Researcher: The target is cell division protein ZapA from Balneolaceae: MKSVKVTILGKQYPLKVEDSEEETIKRIARYVDDKFRQYKQELNKQPDTTVMSLAALAIAEELFEERKQNRELNQQEEKVMKEVNESLDDFVDEITS

The starting antibody Fv is: VH: QVQLQESGPGLVKPSETLSLTCTVSGFSPIIADVHWVRQAPGKGLEWLGVIIPLGHTNYNTPFTSRLTISVDTSKNQFSLKLSSVTAADTAVYYCARLLFGYFAHWGQGTLVTVSS VL: EIVLTQSPDFQSVTPKEKVTITCRASQSVEYYLHWYQQKPDQSPKLLIKHASTLASGIPSRFSGSGSGTDFTLTINSLEAEDAATYYCQQGKTLQTTFGQGTKLEIK

Structure prediction before any mutation:
């Protein structure tokens, strides 16, 4: 176990991970931070929490896209994704109203 | 599953406004980054601009005075308007969904010809 | 603005041979470099995402490598169906850019 510092939107977070997981966690943190920074550049007048929420939703959509590609049961995944997208539409509508 | 479909007039007169619609399904238009890309006959891909969540846009520099990208989330539609067109704007126009910096899904494209 | 320069612009190749296409970025795009295949009258198709990850359904003869500014798309044992134009694209910035394209023809 070791402490690995990751940076997200300029702030450092210590994470306790197995030695073999250090490179993976750094890659994950960089992936998340890059999306936040891209959105923050265009959404610079929005609170950081709003930017982070939108980036998290984009990451979740990518996750569901990867899961769809890996499964033969596409109809079941499509139903779940539709329900998630409808919930996301409601959330974004609330924060934009 | 995920689909994007461009539509609009195939012929536009010089000096007028090119207006296209991209109808989408299989993903939320509210949280998606949707881009417009065009390709002149025999030429490469040219990025025009993007619309991101909350309706914010970023346009390729040569197009900033002529280009408007918008979304109507209630209709699952993205729109492109390019004003003051010339023959140089003749191209196949694509809308494409971005996932973390790469275009995972493209529309089939629609040819727009600018001619008198 | 990040400029992507592909090499070569055009290559005529024999089936079964190895093909290498390069993409050089004017500044670091880290791993946010992606490759597309486009056949005549078709939309671009994603081949490689994030420099080296093969997209779903893409044959294993395609591979990508590189990071930072220098990237390579490799086709091991070219097939006739691989005749197409290939583009690199950077996704590090919202103002994404494409390379000028590399056209492959089969002898």
């Amino acid at each position: 176990m070791k402490s690995v510092k990751v940076t997200i939107l300029g702030k450092q977070y210590p994470l306790k991970v197995e030695d073999s997981e250090e490179e993976t966690i750094k890659r994950i943190a960089r992936y998340v931070d890059d999306k936040f920074r891209q959105y923050k550049q265009e959404l610079n007048k929005q609170p950081d929490t709003t930017v982070m929420s939108l980036a998290a939703l984009a990451i979740a959509e990518e996750l569901f896209e990867e899961r769809k590609q890996n499964r033969e049961l596409n109809q079941q995944e499509e139903k779940v994704m539709k329900e998630v997208n409808e919930s996301l539409d409601d959330f974004v509508d609330e924060i934009t109203s | 599953q995920v689909q994007l479909q461009e539509s609009g007039p195939g012929l536009v007169k010089p000096s007028e406004t090119l207006s296209l619609t991209c109808t989408v399904s299989g993903f939320s238009p509210i949280i998606a980054d949707v881009h417009w890309v065009r390709q002149a006959p025999g030429k490469g891909l040219e990025w025009l601009g993007v619309i991101i969540p909350l309706g914010h846009t970023n346009y390729n520099t040569p197009f900033t005075s002529r280009l408007t990208i918008s979304v109507d989330t209630s209709k699952n539609q993205f729109s492109l308007k390019l004003s003051s067109v010339t023959a140089a704007d003749t191209a196949v126009y694509y809308c494409a969904r971005l996932l973390f910096g790469y275009f995972a899904h493209w529309g089939q494209g629609t040819l727009v010809t600018v001619s008198s | 603005e990040i400029v992507l320069t592909q090499s070569p612009d055009f290559q005529s190749v024999t089936p079964k041979e190895k093909v290498t296409i390069t993409c050089r970025a004017s500044q670091s795009v880290e791993y946010y470099l992606h490759w597309y295949q486009q056949k005549p009258d078709q939309s671009p198709k994603l081949l490689i995402k994030h420099a080296s990850t093969l997209a779903s359904g893409i044959p294993s003869r395609f591979s990508g490598s590189g990071s930072g500014t220098d990237f390579t798309l490799t086709i091991n044992s070219l097939e006739a169906e691989d005749a197409a134009t290939y583009y690199c694209q950077q996704g590090k910035t919202l103002q994404t850019t494409f390379g000028q394209g590399t056209k492959l023809e089969i002898k």

Modeller: Every structure and every verdict on binding here comes from prediction, not measurement.

Researcher: Numbering each chain sequentially, with H: for heavy and L: for light, what do L:H50N, L:S56P and L:L94Y do?

Modeller: Predicted affinity falls sharply. In the parent, L:His50 rests against the target's Tyr31, L:Ser56 against its Gln69 and L:Leu94 against its Glu42. The variant has no reliable placement on ZapA, so I cannot say which mutation does the damage.

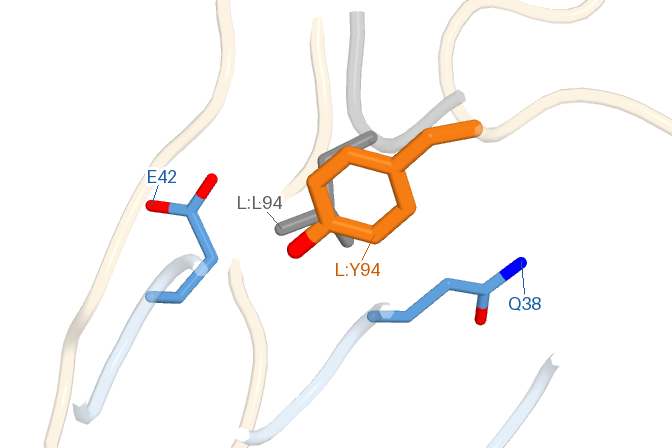
L:L94Y is shown near target Gln38 and Glu42, with the old side chain gray, the new one orange and target residues blue. The close-ups each come from a single predicted structure, whose polar contacts are dashed; the text counts only contacts that most of the models share.

Researcher: What about H:H56A?

Modeller: It ranks about the same, so the parent stays. H:His56 hydrogen-bonds to the backbone of target Glu42 and touches Leu43. Alanine loses the bond but lies against both residues, which suggests the histidine ring is dispensable.

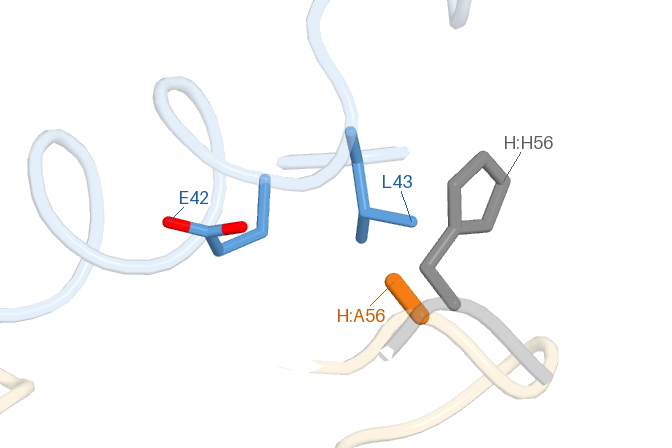
H:H56A is shown beside target Glu42 and Leu43.

Researcher: How does a variant with H:D33Y, H:P53V and L:G91R fare?

Modeller: It is far less likely to bind, by the model. H:Asp33 in CDR-H1 forms a salt bridge with target Lys35 and a hydrogen bond with Tyr39. H:Pro53 meets target Tyr39 and Leu54, while the L:Gly91 backbone bonds to target Gln38. Lost charge pairing or added bulk could be responsible, but there is no dependable pose to check.

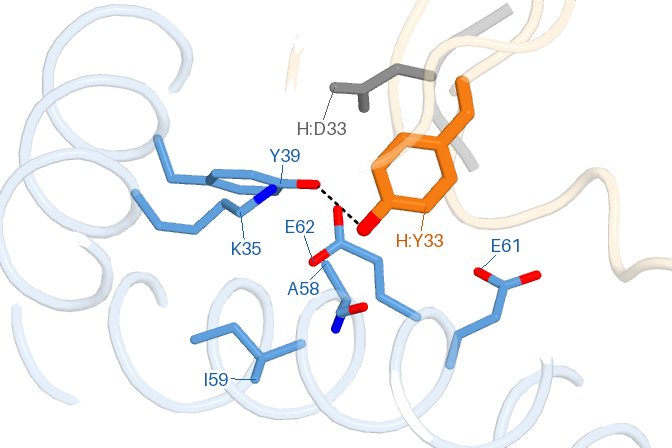
H:D33Y appears among target residues including Lys35, Tyr39 and Glu62.

Researcher: And H:I31G with H:I52V and H:R97Q?

Modeller: That ranks far worse. H:Ile31 lies against target Leu57, Glu61 and Leu88, and H:Ile52 against target Tyr39, Glu42 and Leu43. H:Arg97 pairs with target Glu61. The mutations remove nonpolar surface and a charge together, and the modelled complex is too uncertain to separate their effects.

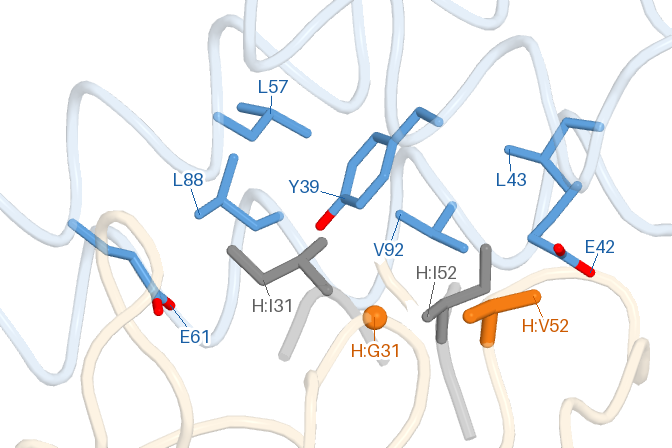
H:I31G and H:I52V are laid onto the parent's pose near target Tyr39, Leu43 and Leu57.

Researcher: What happens with H:S28D?

Modeller: Predicted affinity drops steeply. H:Ser28 in CDR-H1 touches target Asn85 and hydrogen-bonds to Asp89. No clear pose emerges for the variant, but I infer that a small neutral side chain suits this spot, whereas aspartate would face another negative charge.

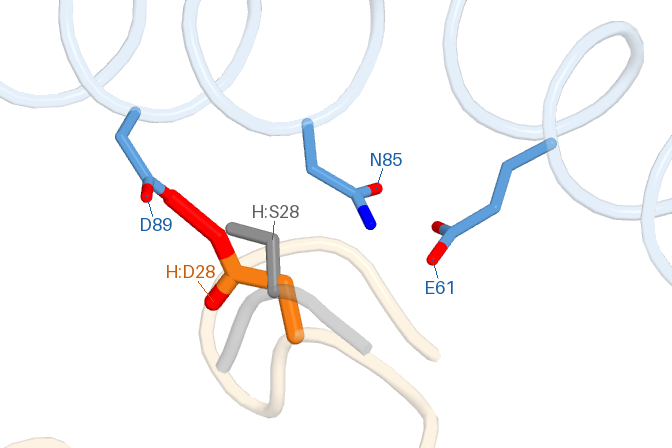
H:S28D is drawn with target Glu61, Asn85 and Asp89.

Researcher: How about H:D33W, L:Y31R and L:H50W?

Modeller: By the model, binding becomes much less likely. Tryptophan cannot replace the salt bridge from H:Asp33 to target Lys35, and the other mutations alter L:Tyr31 and L:His50, whose rings both meet the target's Tyr31. Without a trustworthy pose, either patch could account for the loss.

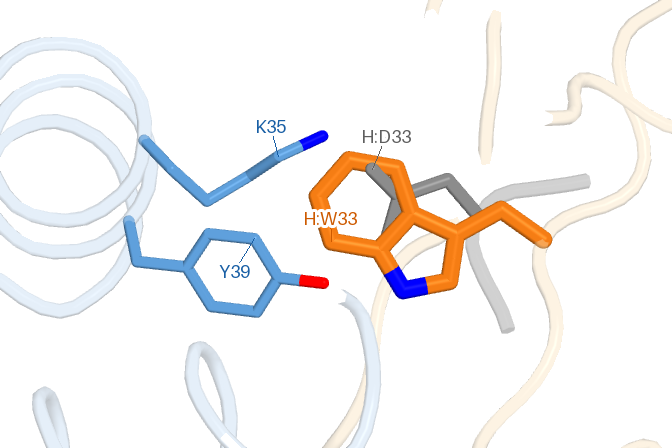
H:D33W is shown next to target Lys35 and Tyr39.

Researcher: What do H:S28R, H:N58K and L:L94K give?

Modeller: A far worse ranking. In the parent, H:Asn58 hydrogen-bonds to target Glu42, which L:Leu94 also touches, and H:Ser28 bonds to target Asp89. Positive charges might seem suited to those acids, yet the model finds no convincing arrangement. Perhaps the long side chains do not fit where shorter ones do.

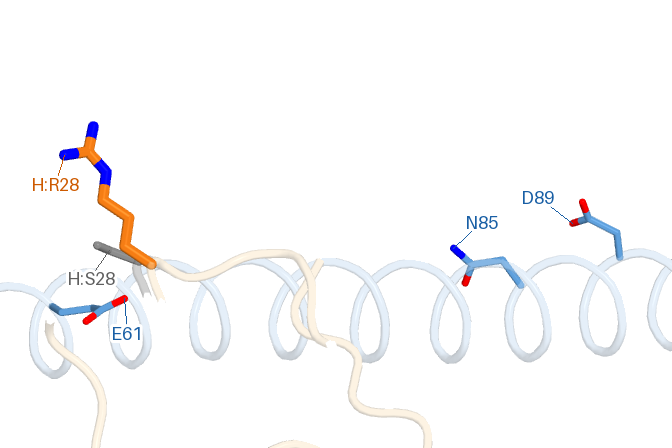
H:S28R appears with target Glu61, Asn85 and Asp89.

Researcher: And H:R97N?

Modeller: Predicted affinity falls a long way. This removes the CDR-H3 salt bridge to target Glu61 and leaves the binder's placement unresolved. Asparagine is both neutral and much shorter, so the loss need not be about charge; it may simply fail to reach the glutamate.

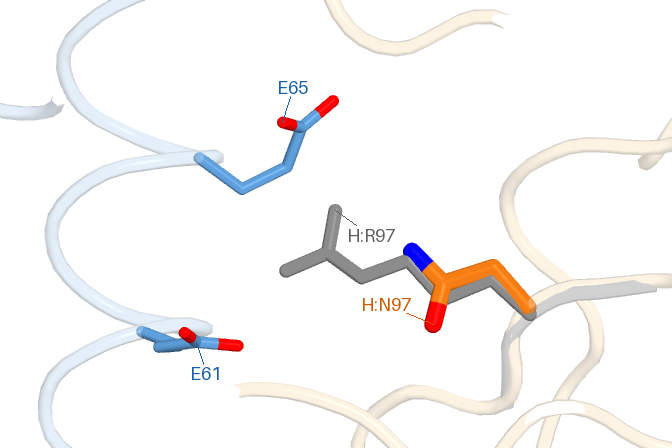
H:R97N is laid onto the parent's pose beside target Glu61 and Glu65.

Researcher: What does L:E30S do?

Modeller: The ranking is essentially unchanged. L:Glu30 in CDR-L1 forms a salt bridge with target Arg30 but also sits near the like charge of target Asp34. Serine makes no lasting contact, so losing the attraction and the repulsion may roughly cancel. The starting design remains the parent.

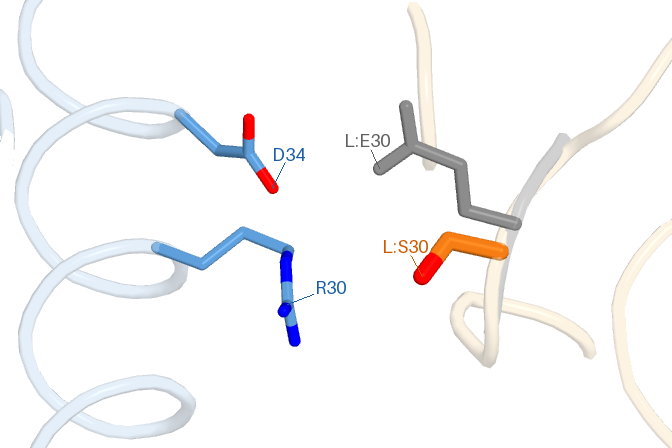
L:E30S is shown with target Arg30 and Asp34.

Researcher: How do H:I31P, H:H56Q and L:L94G fare?

Modeller: They rank much worse, with no credible pose. Proline may distort CDR-H1 where H:Ile31 meets target Leu57 and Leu88, and glycine removes the L:Leu94 side chain from target Glu42. H:His56 tolerates alanine, which makes its mutation a weaker suspect without clearing glutamine.

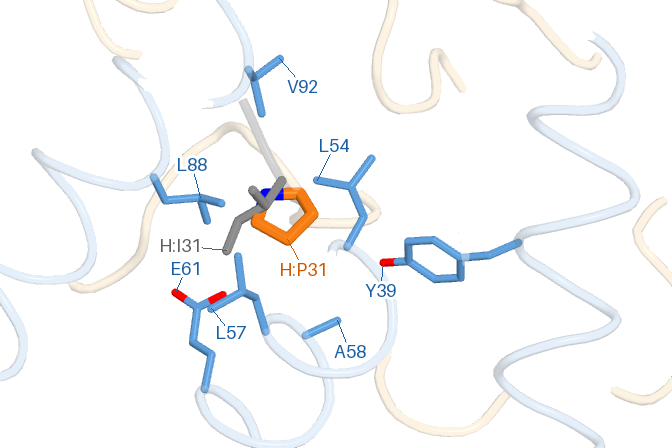
H:I31P is drawn among target residues including Leu57, Glu61 and Leu88.

Researcher: What about H:H56A, H:L98E and L:S56Y?

Modeller: Predicted affinity rises sharply, and this variant becomes the parent. H:Leu98 in CDR-H3 has no stable target contact, whereas glutamate forms a salt bridge with target Lys35, joining H:Asp33. In CDR-L2, L:Tyr56 keeps serine's contact with target Gln69 and extends along the helix to Glu72. H:Ala56 again rests on target Glu42 and Leu43. Since H:H56A alone changes little, the gain probably involves one or both of the other mutations.

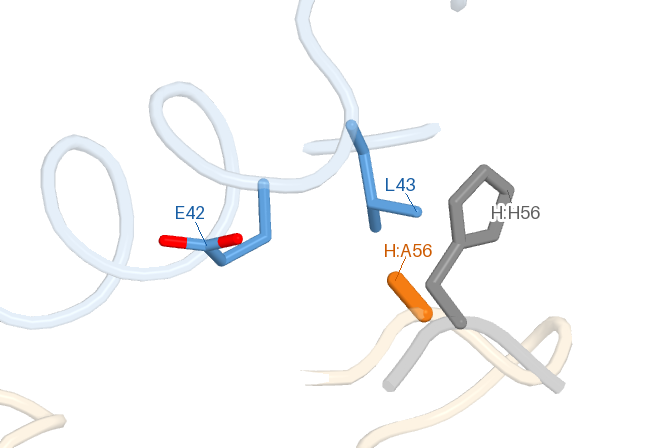
H:H56A appears next to target Glu42 and Leu43.

Researcher: On that parent, what do H:D33L, H:P53V and L:E30S do?

Modeller: The variant is less likely to bind, by the model, and is set aside. H:Leu33 still touches target Tyr39 but loses the hydrogen bond to it and the salt bridge to Lys35. The bridge from H:Glu98 to that lysine disappears too. H:Val53 keeps proline's partners, target Tyr39 and Leu54, while L:Ser30 gives up its salt bridge and only grazes target Arg30. Lost pairing with Lys35 is my likeliest explanation, though H:D33L is not isolated.

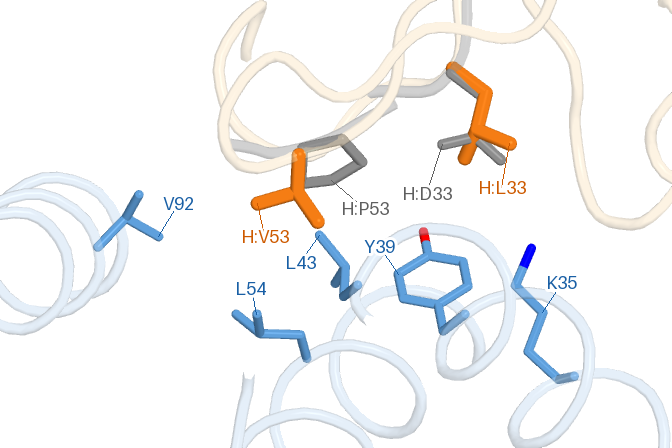
H:P53V and H:D33L are shown near target Lys35, Tyr39 and Leu54, with the parent laid onto the variant's pose.

Researcher: And H:R97H with L:E30D and L:Y31W?

Modeller: That ranks better, and all three carry forward. H:His97 replaces arginine's salt bridge to target Glu61 with a hydrogen bond, so a polar link appears sufficient in this setting. L:Asp30 still pairs with target Arg30 and remains near Asp34. L:Trp31 keeps tyrosine's contacts with target Arg27 and Tyr31, and its broader ring also covers Arg30. Elsewhere, H:His105 gains a hydrogen bond to target Glu65. The credit cannot be assigned to any single mutation.

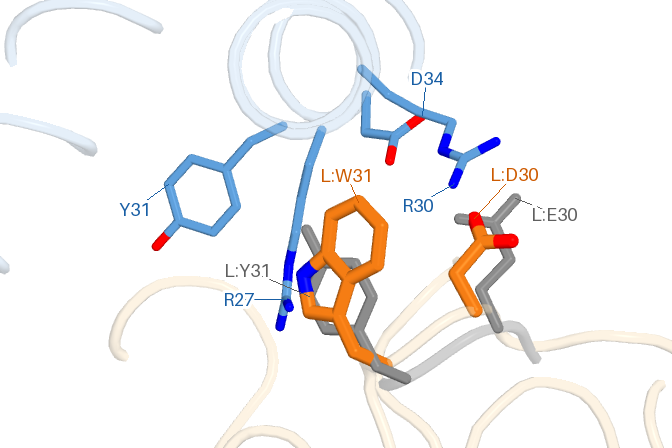
L:Y31W and L:E30D are drawn with target Arg27, Arg30, Tyr31 and Asp34.

Researcher: What happens with H:F100I?

Modeller: By the model, binding becomes more likely, making this the new parent. H:Phe100 in CDR-H3 contacts target Tyr31, Lys35 and Ile59. Isoleucine retains these and adds target Ala58 and Glu62. Its smaller, branched shape probably settles among these helical residues better than a flat ring does.

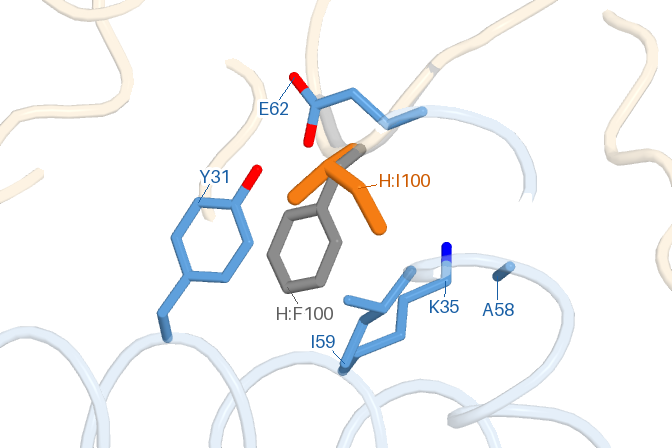
H:F100I is shown among target Tyr31, Lys35, Ala58, Ile59 and Glu62.

Researcher: How about H:F27E, H:I52V and H:Y102V?

Modeller: Predicted affinity falls, so the parent stays. H:Phe27 only brushes target Glu61, and glutamate there gains a salt bridge to target Lys68. However, H:Val52 keeps only target Tyr39, losing Glu42 and Leu43, and H:Val102 loses tyrosine's hydrogen bond and packing with target Glu62. Those losses seem to outweigh the new charge pair.

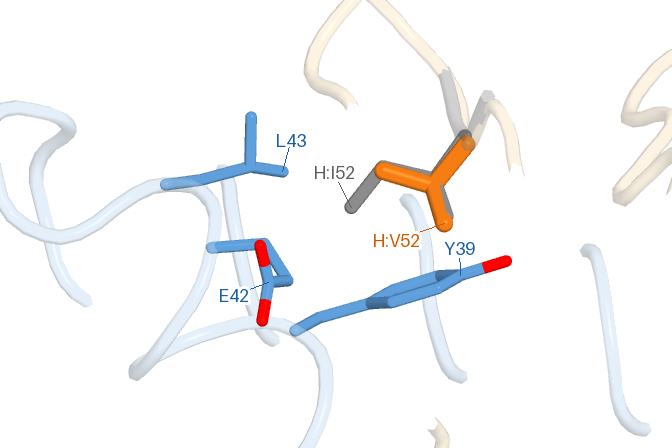
H:I52V appears beside target Tyr39, Glu42 and Leu43.

Researcher: Which design ranks best overall?

Modeller: The one carrying H:H56A, H:R97H, H:L98E, H:F100I, L:E30D, L:Y31W and L:S56Y. It ranks far better than the start, and its interface is predicted with confidence. Its sequence is: VH: QVQLQESGPGLVKPSETLSLTCTVSGFSPIIADVHWVRQAPGKGLEWLGVIIPLGATNYNTPFTSRLTISVDTSKNQFSLKLSSVTAADTAVYYCAHELIGYFAHWGQGTLVTVSS VL: EIVLTQSPDFQSVTPKEKVTITCRASQSVDWYLHWYQQKPDQSPKLLIKHASTLAYGIPSRFSGSGSGTDFTLTINSLEAEDAATYYCQQGKTLQTTFGQGTKLEIK

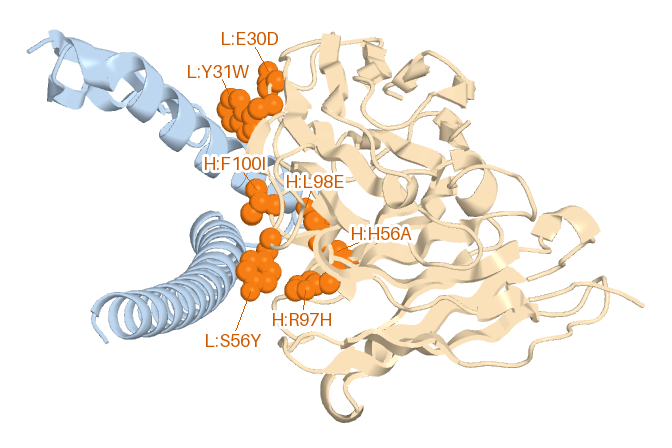
The whole complex shows ZapA in pale blue and the binder in pale orange, with side chains that differ from the start as orange spheres.

Researcher: What does this target want from a binder?

Modeller: The predictions favor acidic side chains at H:33 and H:98 around target Lys35, with a branched hydrophobic residue at H:100 nestled against target Ala58 and Ile59. At H:97 they favor a polar partner that reaches target Glu61, as histidine and arginine do. Nonpolar H:Ile31, H:Ile52, H:Pro53 and H:Leu54 cover the target's Tyr39, Leu43, Leu54 and Leu57, while H:Asn58 and H:Tyr102 hydrogen-bond to its Glu42 and Glu62.

On the light chain, the higher-ranked designs carry large aromatics, L:Trp31 by target Arg30 and Tyr31, and L:Tyr56 by target Gln69 and Glu72, though both arrive alongside other mutations. H:56 and L:30 tolerate smaller residues.

The clearest things to avoid are aspartate at H:28 and asparagine at H:97, each of which sharply lowers predicted affinity on its own in the starting design. With less certainty, the combined variants argue against removing the acid at H:33, trimming H:Ile31, H:Ile52 or H:Tyr102, and placing long positive side chains beside target Glu42 and Asp89.